# An antibody Fv against a CARDB domain-containing protein

The target is a CARDB domain-containing protein from Pseudomonadota, and the sequence used may represent one domain of it. The binding site spans exposed strands, neighbouring loops and a helical residue, and is rich in aspartate.

Target sequence: MASGRLGTAAPPADTDTTVYTVPADTVATLNVAVVNRGDDAATVRVAVTPDAAPADADWIEYDVVIPAGGGVLERSGIVAGPGERVIVRDDAGTCTYRIHGFEGSA

Starting Fv: VH: EVQLVESGGGLVQPGGSLRLSCAASGFDLSGYLMHWVRQAPGKGLEWVAYILPGYSITYYADSVKGRFTISADTSKNTAYLQMNSLRAEDTAVYYCARDLHKIGSPLSGTDAFGYWGQGTLVTVSS VL: DIQMTQSPSSLSASVGDRVTITCRASQSTSTPLAWYQQKPGKAPKLLIYSDSKLQSGVPSRFSGSRSGTDFTLTISSLQPEDFATYYCQQKYAKRYTFGQGTKVEIK

The two are predicted to dock like this:
């Protein structure tokens, strides 16, 4: 069972990116941390989904604005079950995403 | 019903300035990306700039950056394009357009111009 | 920055013809593509958004599809009101780009 860093990504602009997939027989309690490293504001999307791509109900942040120059976002206390994916995206291509937390037995 | 009405176009000399207005009705402008798109006579469409009025976030095409300023007055439900240092190649019909996307709503379409005004002609001529 | 290359630049067709217009993006992204129709002296009209979804009020003879970086607008049976110029449009990294346009003329 892992604790700490579960996944990280710095995706290109406008690209849905899976940062973390919960292992089989596992429940994860996790946080999503985001920083905008760029000179322009970014709009950020975060989904937690059992599928390869998010359905409308899977988004937990949808085009939330994060200011330029080190603007930050954090979502805490997310509980995800086996096979669920954390998928991220920003329009600017300048954000770093870190998933961290704790994995336990399902 | 959603309507966009542009105004402020006209004839201006090179180096001059104009301010275009886009009066919106049928929706609250503050939650949507608002765009200016231009079309030179006999040519294709060219995106110019956008604003997200509630956040005062703007972005510009390279061809106009530093010369044009997009703004909005949400109390008047109106977007503006201030055009300075005008050049002959800025001659075009200027359209105001609303993105399908309402910020924070995944149910709308995105990155498409669902509603357009009728356009206002800007002529830059010596 | 994404370049959108539209082909053909013009075509002649008869009422009832199946018409296909292609738009190619210079790089692969997951951003949606839109198609517009424009008649002379009028503002553009949105036809297709999200690659393949019809805007409200658009006839079902219009359809859109994506294959990699290639996007296709199809008119299954051309009608007299479909003679117009068609544009594709995509967004990448905060920038919006139109194709050069395809003029569909009566034969």
């Amino acid at each position: 069972m892992a604790s700490g860093r579960l996944g990280t990504a710095a995706p290109p602009a406008d690209t849905d990116t899976t940062v973390y997939t919960v292992p089989a027989d596992t429940v994860a309690t996790l946080n999503v941390a985001v920083v905008n490293r760029g000179d322009d504001a970014a709009t950020v999307r975060v989904a937690v989904t059992p599928d390869a791509a998010p359905a409308d109900a899977d988004w937990i942040e949808y085009d939330v604005v994060i200011p330029a120059g080190g603007g930050v976002l954090e979502r805490s206390g997310i509980v995800a079950g086996p096979g669920e994916r954390v998928i991220v995206r920003d329009d600017a291509g300048t954000c770093t995403y870190r998933i961290h937390g704790f994995e336990g037995s399902a | 019903e959603v309507q966009l009405v542009e105004s402020g176009g006209g004839l201006v000399q090179p180096g001059g300035s104009l301010r275009l207005s886009c009066a919106a009705s049928g929706f609250d402008l503050s939650g949507y990306l608002m765009h200016w798109v231009r079309q030179a006579p006999g040519k294709g469409l060219e995106w110019v700039a956008y604003i997200l009025p509630g956040y005062s976030i703007t972005y510009y095409a390279d061809s106009v950056k530093g010369r044009f300023t997009i703004s909005a007055d949400t109390s008047k439900n109106t977007a503006y394009l201030q055009m300075n240092s005008l050049r002959a190649e800025d001659t075009a019909v200027y359209y105001c357009a609303r993105d399908l996307h309402k910020i924070g709503s995944p149910l709308s379409g995105t990155d498409a111009f669902g509603y357009w005004g009728q356009g206002t002609l800007v002529t830059v001529s010596s | 920055d994404i370049q959108m290359t539209q082909s053909p630049s013009s075509l002649s067709a008869s009422v009832g013809d199946r018409v296909t217009i292609t738009c190619r993006a210079s790089q692969s992204t997951s951003t949606p593509l839109a198609w517009y129709q424009q008649k002379p002296g009028k503002a553009p009209k949105l036809l297709i958004y999200s690659d393949s979804k019809l805007q409200s009020g658009v006839p079902s003879r219009f359809s859109g599809s994506r294959s990699g970086t290639d996007f296709t607008l199809t008119i299954s049976s051309l009608q007299p009101e479909d003679f117009a110029t068609y544009y594709c449009q995509q967004k990448y990294a905060k920038r919006y780009t139109f194709g050069q346009g395809t003029k569909v003329e009566i034969k």

Binder residues carry the prefix H: for the heavy chain or L: for the light chain, and unprefixed residues belong to the target. Numbering runs sequentially along each chain rather than following an antibody scheme. All structures and changes in binding are computed, not measured.

Initially, CDR-H2 lies over Asp40, Ala41 and Val65, and CDR-H3 over Asp56, Tyr62 and Asp63. The light chain meets Ala13, Asp14 and Arg89, with L:Lys94 extending to Asp40, Ala41, Asp91 and Ala92. Each trial makes a replacement in the template, meaning the best design so far, and is compared with it.

## The heavy chain at the target's strands

In trial 1, H:Gly104Tyr leaves predicted affinity level with the template. The CDR-H3 glycine only grazes Tyr62 and Asp63, whereas tyrosine rests against Asp63 and Val64. H:Leu107 loses contact with Asp56, so the loop may be trading one contact for another. The template is unchanged.

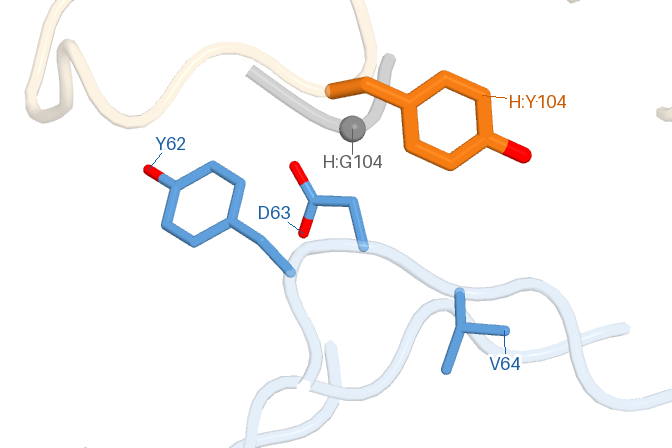
H:Gly104Tyr beside Tyr62, Asp63 and Val64, with the old side chain in gray, the new one in orange and target residues in blue. Dashes in these pictures mark polar contacts in a single prediction; the description keeps to bonds found in a majority of the models.

In the H:Pro106Ser variant of trial 2, modelled recognition of the target is about equal to the template's. Proline lies against Tyr62, while serine hydrogen-bonds to it through the binder's backbone. H:Ser108 gains a hydrogen bond to Asp63 and H:Leu107 leaves Asp56. Polar contacts appear to compensate for lost packing, and proline stays.

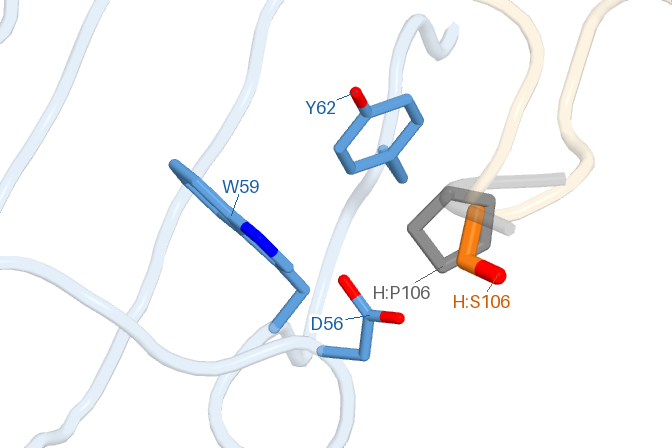
H:Pro106Ser with Asp56, Trp59 and Tyr62.

Introduced in trial 3, H:Tyr55Phe produces essentially no change in predicted binding. Both rings lie against Val65 from CDR-H2, suggesting that the hydroxyl adds little beside this nonpolar side chain. Tyrosine is retained.

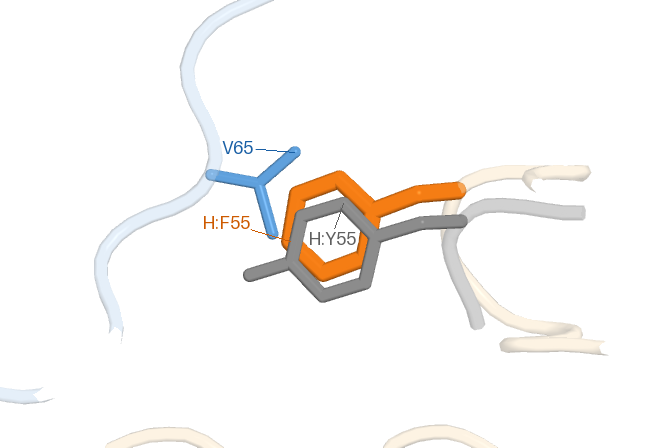
H:Tyr55Phe next to Val65.

Trial 4 places H:Tyr55Ala on the binder, and computed affinity roughly matches the template. Alanine has no steady target contact. H:Pro106 and H:Leu107 also lose their packing with Tyr62 and Asp56, while H:Ser108 gains a hydrogen bond to Asp63. The ring seems dispensable, although this rearrangement could mask its contribution. The template stands.

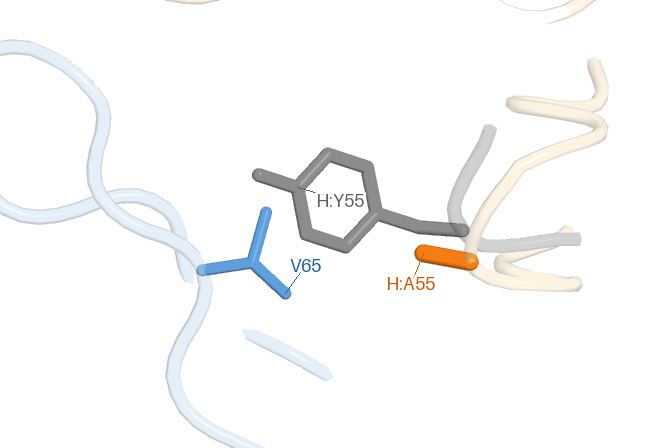
H:Tyr55Ala next to Val65.

## The light chain at the Asp14 loop

In the L:Thr31Pro variant of trial 5, predicted recognition is poorer than in the template. Threonine sits against Asp14, but the variant cannot be placed on the target with confidence, so its contacts are unknown. Proline restricts the backbone and removes an amide hydrogen, which may distort CDR-L1. Threonine stays.

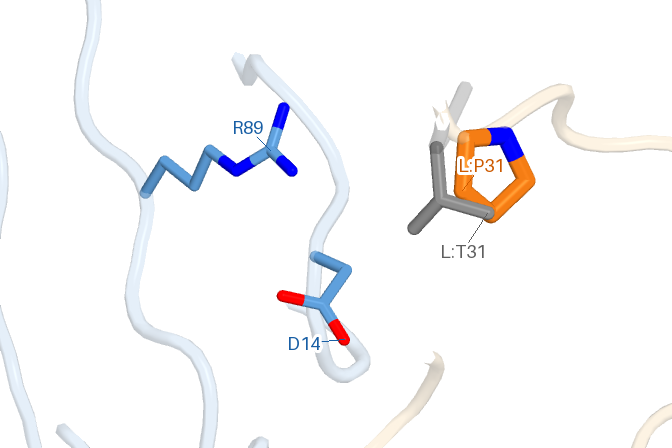
L:Thr31Pro with Asp14 and Arg89.

In trial 6, L:Tyr92Asn produces a loss in predicted binding. The CDR-L3 tyrosine covers Ala13, and with asparagine no reliable binding geometry emerges. A small polar amide is plausibly a poor substitute for a broad ring against alanine's methyl group. The replacement is discarded.

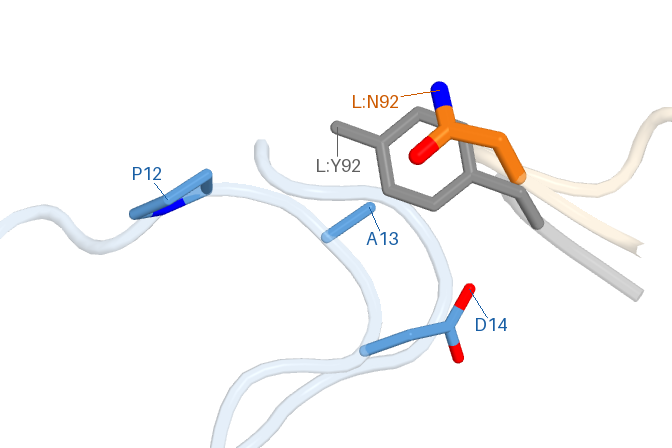
L:Tyr92Asn with Pro12, Ala13 and Asp14.

With L:Ser30Gln in trial 7, predicted affinity increases relative to the template. Serine hydrogen-bonds to Arg89 and the backbone of Asp14. Glutamine reaches farther along the target loop, lying against Thr15 and Asp16 and hydrogen-bonding to the Asp16 backbone, while its own backbone bonds to Arg89. Its length probably lets it combine packing with polar recognition. This variant becomes the template.

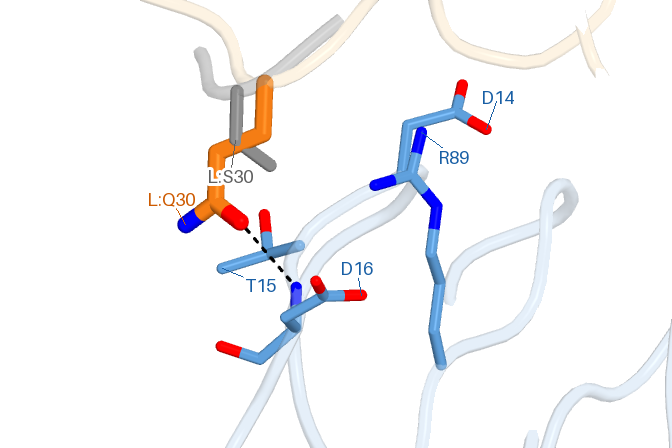
L:Ser30Gln with Asp14, Thr15, Asp16 and Arg89.

## The heavy chain from Asp40 to Val65

In the H:Ile103Phe variant of trial 8, modelled recognition improves over the template. In that template, isoleucine only brushes Thr43 and Asp63. Phenylalanine settles against both and also reaches Val65, so its flat ring appears to cover a strand surface that the smaller side chain leaves open. It is carried forward alongside L:Gln30.

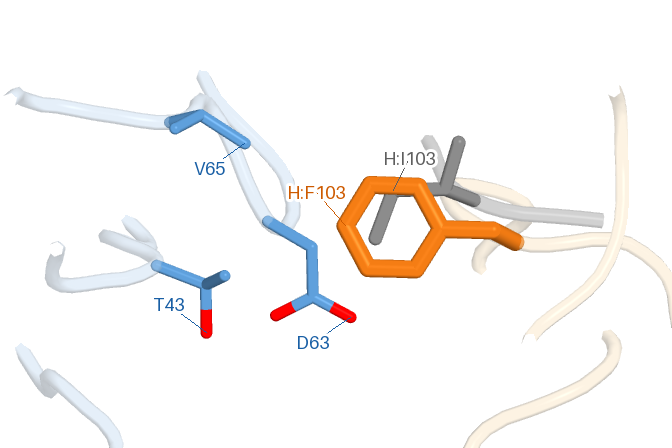
H:Ile103Phe with Thr43, Asp63 and Val65.

Introduced in trial 9, H:Ile57Trp weakens predicted binding. Tryptophan contacts Ala41 and Val65, just as isoleucine does. Elsewhere, H:Tyr55 loses Val65 and L:Lys91 gains a salt bridge to the target's Asp91. The bulky indole may disturb the fit without reaching any new partner itself. Isoleucine remains in the template.

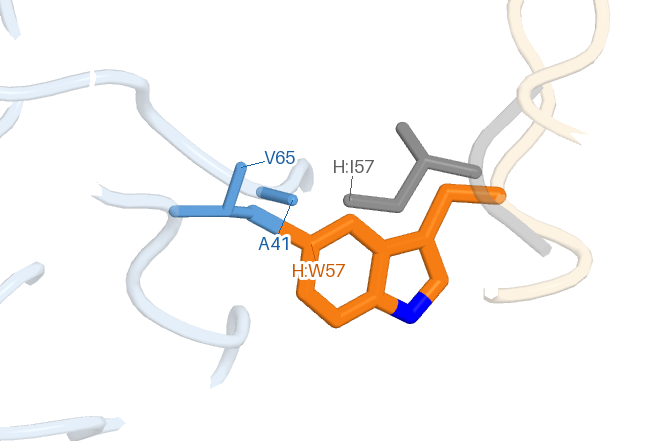
H:Ile57Trp with Ala41 and Val65.

Trial 10 makes H:Phe103Trp, and computed affinity falls below the template's. Tryptophan keeps the contacts with Asp63 and Val65 but gives up Thr43. Taken with the isoleucine result, this suggests that shape matters more than size, with a phenyl ring best able to span the patch. Phenylalanine is kept.

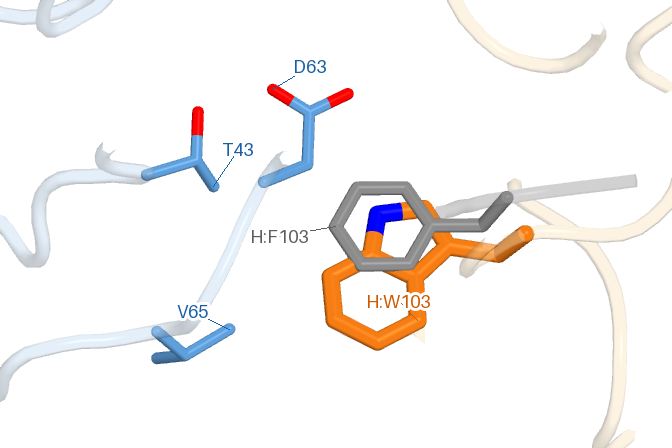
H:Phe103Trp with Thr43, Asp63 and Val65.

In the H:Gly104Asp variant of trial 11, predicted recognition is poorer than in the template. Glycine lightly touches Tyr62 and Asp63, while aspartate finds no stable partner. Because the much larger tyrosine is tolerated in trial 1, charge repulsion near Asp63 is a likelier cause than bulk. Glycine stays.

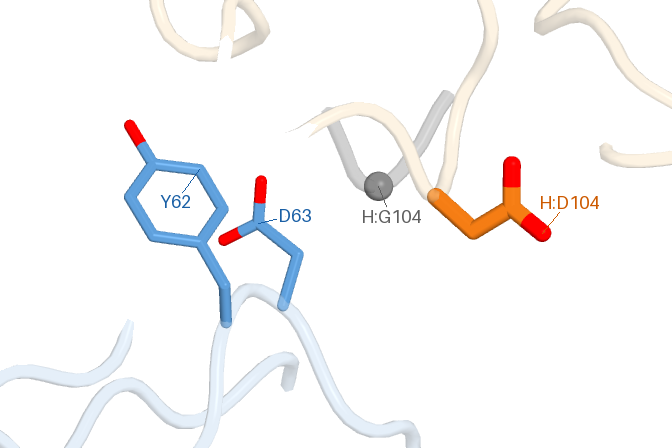
H:Gly104Asp with Tyr62 and Asp63.

In trial 12, H:Tyr59Trp produces a loss in modelled binding. Either CDR-H2 ring lies against Asp40, but with tryptophan present, L:Lys94 no longer does. The larger ring may crowd a spot that the heavy and light chains share. The replacement is not adopted.

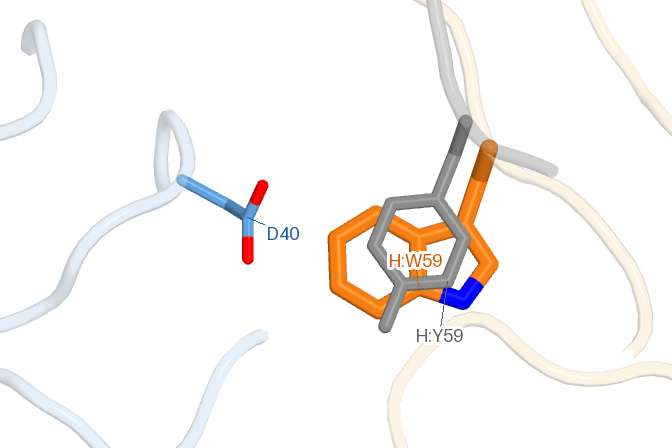
H:Tyr59Trp next to Asp40.

With H:Tyr55Leu in trial 13, predicted affinity is about that of the template. Leucine preserves the contact with Val65, as suits an aliphatic side chain. Together with phenylalanine and alanine, it marks this position as permissive. The template keeps tyrosine.

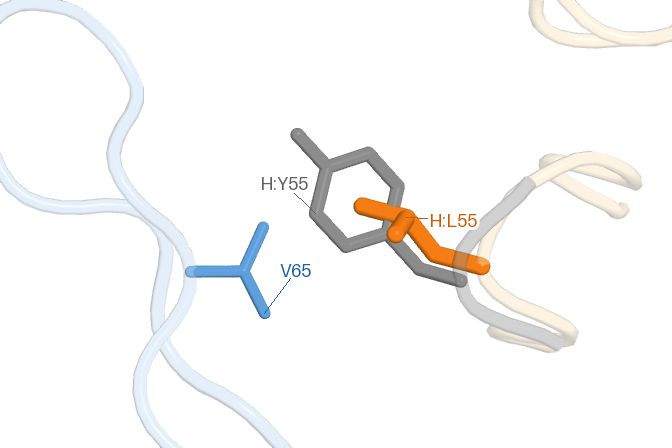
H:Tyr55Leu next to Val65.

In the H:Ile57Tyr variant of trial 14, predicted recognition improves over the template. Tyrosine retains isoleucine's contacts with Ala41 and Val65, extends to Thr43 and hydrogen-bonds to Asp91. Unlike tryptophan, it appears to fit the surface while delivering a donor to the carboxylate. It joins L:Gln30 and H:Phe103 in the template.

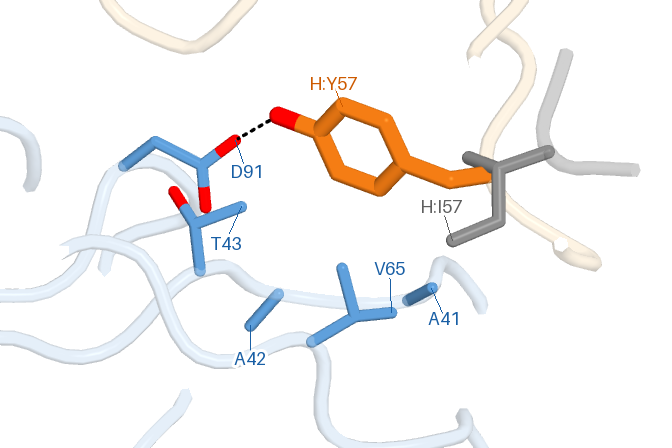
H:Ile57Tyr with Ala41, Ala42, Thr43, Val65 and Asp91.

Introduced in trial 15, H:Leu52Ile lowers predicted binding. Leucine only skims Val65 from CDR-H2, and isoleucine has no steady target contact. Although H:Tyr57 gains Ala42, L:Gln30 loses its backbone bond to Arg89, and L:Lys94 loses both its Asp40 contact and its Asp91 salt bridge. Branching nearer the backbone may shift how the whole Fv sits. Leucine stays.

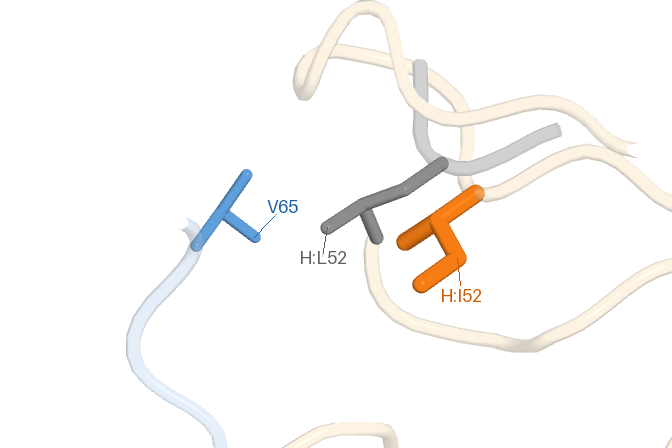
H:Leu52Ile next to Val65.

Trial 16 makes H:Tyr57Phe, and computed affinity decreases relative to the template. The ring still meets Ala41, Thr43 and Val65, but the hydrogen bond to Asp91 disappears. H:Tyr55 also leaves Val65, and the salt bridge from L:Lys91 to Asp14 is lost. Since only the hydroxyl is removed, that group probably helps hold the wider interface in register. Tyrosine is retained.

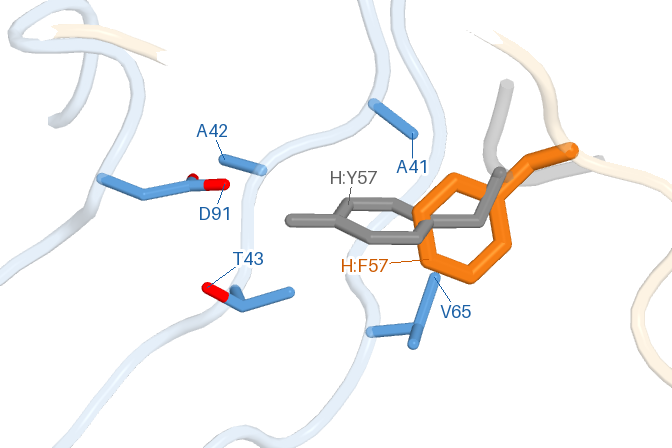
H:Tyr57Phe with Ala41, Ala42, Thr43, Val65 and Asp91.

## The Asp56 and Asp16 flanks

In the H:Leu107Pro variant of trial 17, modelled recognition is roughly equal to the template's. Leucine rests on the helical Asp56, whereas proline makes only glancing contact with Asp56 and Tyr62. This nonpolar contact with a charged residue seems to contribute little, consistent with its loss in earlier neutral trials. The template is unchanged.

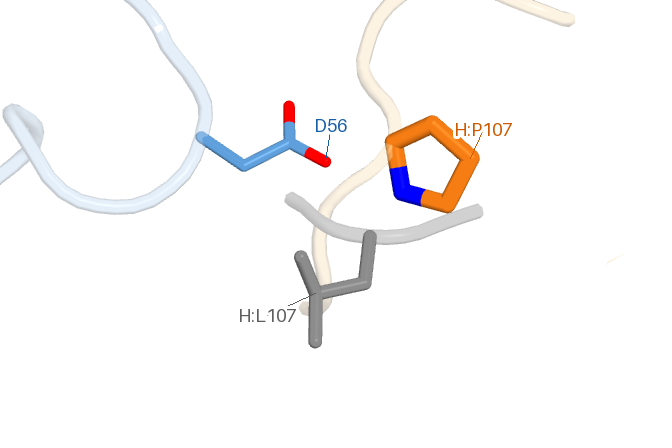
H:Leu107Pro next to Asp56.

In trial 18, L:Gln30Asn produces a loss in predicted binding. Asparagine keeps the backbone bond to Arg89, but it hydrogen-bonds to the Asp16 side chain instead of the Asp16 backbone and no longer lies against Thr15. Like serine, it is probably too short to make glutamine's combination of contacts. Glutamine stays.

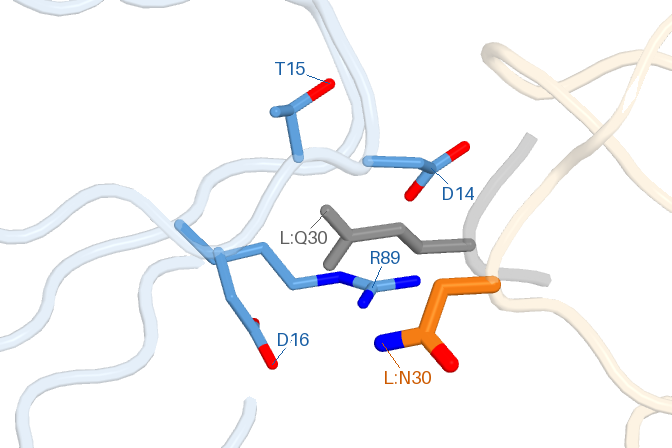
L:Gln30Asn with Asp14, Thr15, Asp16 and Arg89.

## The resulting complex

The best design overall is L:Ser30Gln + H:Ile103Phe + H:Ile57Tyr. It is predicted to bind far better than the starting Fv, and its interface is modelled with moderate confidence.

Final Fv: VH: EVQLVESGGGLVQPGGSLRLSCAASGFDLSGYLMHWVRQAPGKGLEWVAYILPGYSYTYYADSVKGRFTISADTSKNTAYLQMNSLRAEDTAVYYCARDLHKFGSPLSGTDAFGYWGQGTLVTVSS VL: DIQMTQSPSSLSASVGDRVTITCRASQSTQTPLAWYQQKPGKAPKLLIYSDSKLQSGVPSRFSGSRSGTDFTLTISSLQPEDFATYYCQQKYAKRYTFGQGTKVEIK

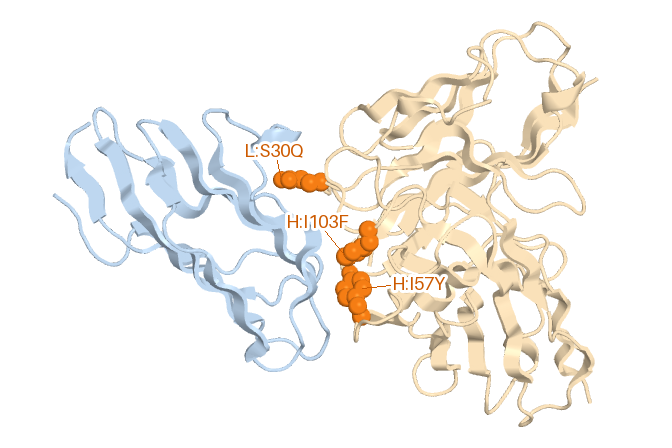
The whole final complex, with the target in pale blue, the binder in pale orange and side chains that differ from the start as orange spheres.

## What the target asks of a binder

On the strands, the predictions favor single aromatic rings over Thr43 and Val65. Position H:103 is best served by phenylalanine, which also covers Asp63. Position H:57 calls for tyrosine, whose hydroxyl can reach Asp91.

Along the loop from Ala13 to Asp16, they favor the long, neutral amide of glutamine at L:30, with L:Thr31 and L:Tyr92 retained. In the final model, L:Lys91 and L:Lys94 form salt bridges with Asp14 and Asp91, and the L:Ala93 backbone bonds to Asp14, although these positions are untested. H:Tyr59 and H:Leu52 are worth keeping, apparently because they support the light chain's contacts. Positions H:55, H:106 and H:107 accept the alternatives tried, without predicted gain.

The predictions disfavor tryptophan at H:57, H:59 and H:103, aspartate at H:104 near Asp63, isoleucine at H:52, proline at L:31, and asparagine at L:30 or L:92. Added bulk appears useful only where the side chain fits the surface and gains partners without displacing its neighbours.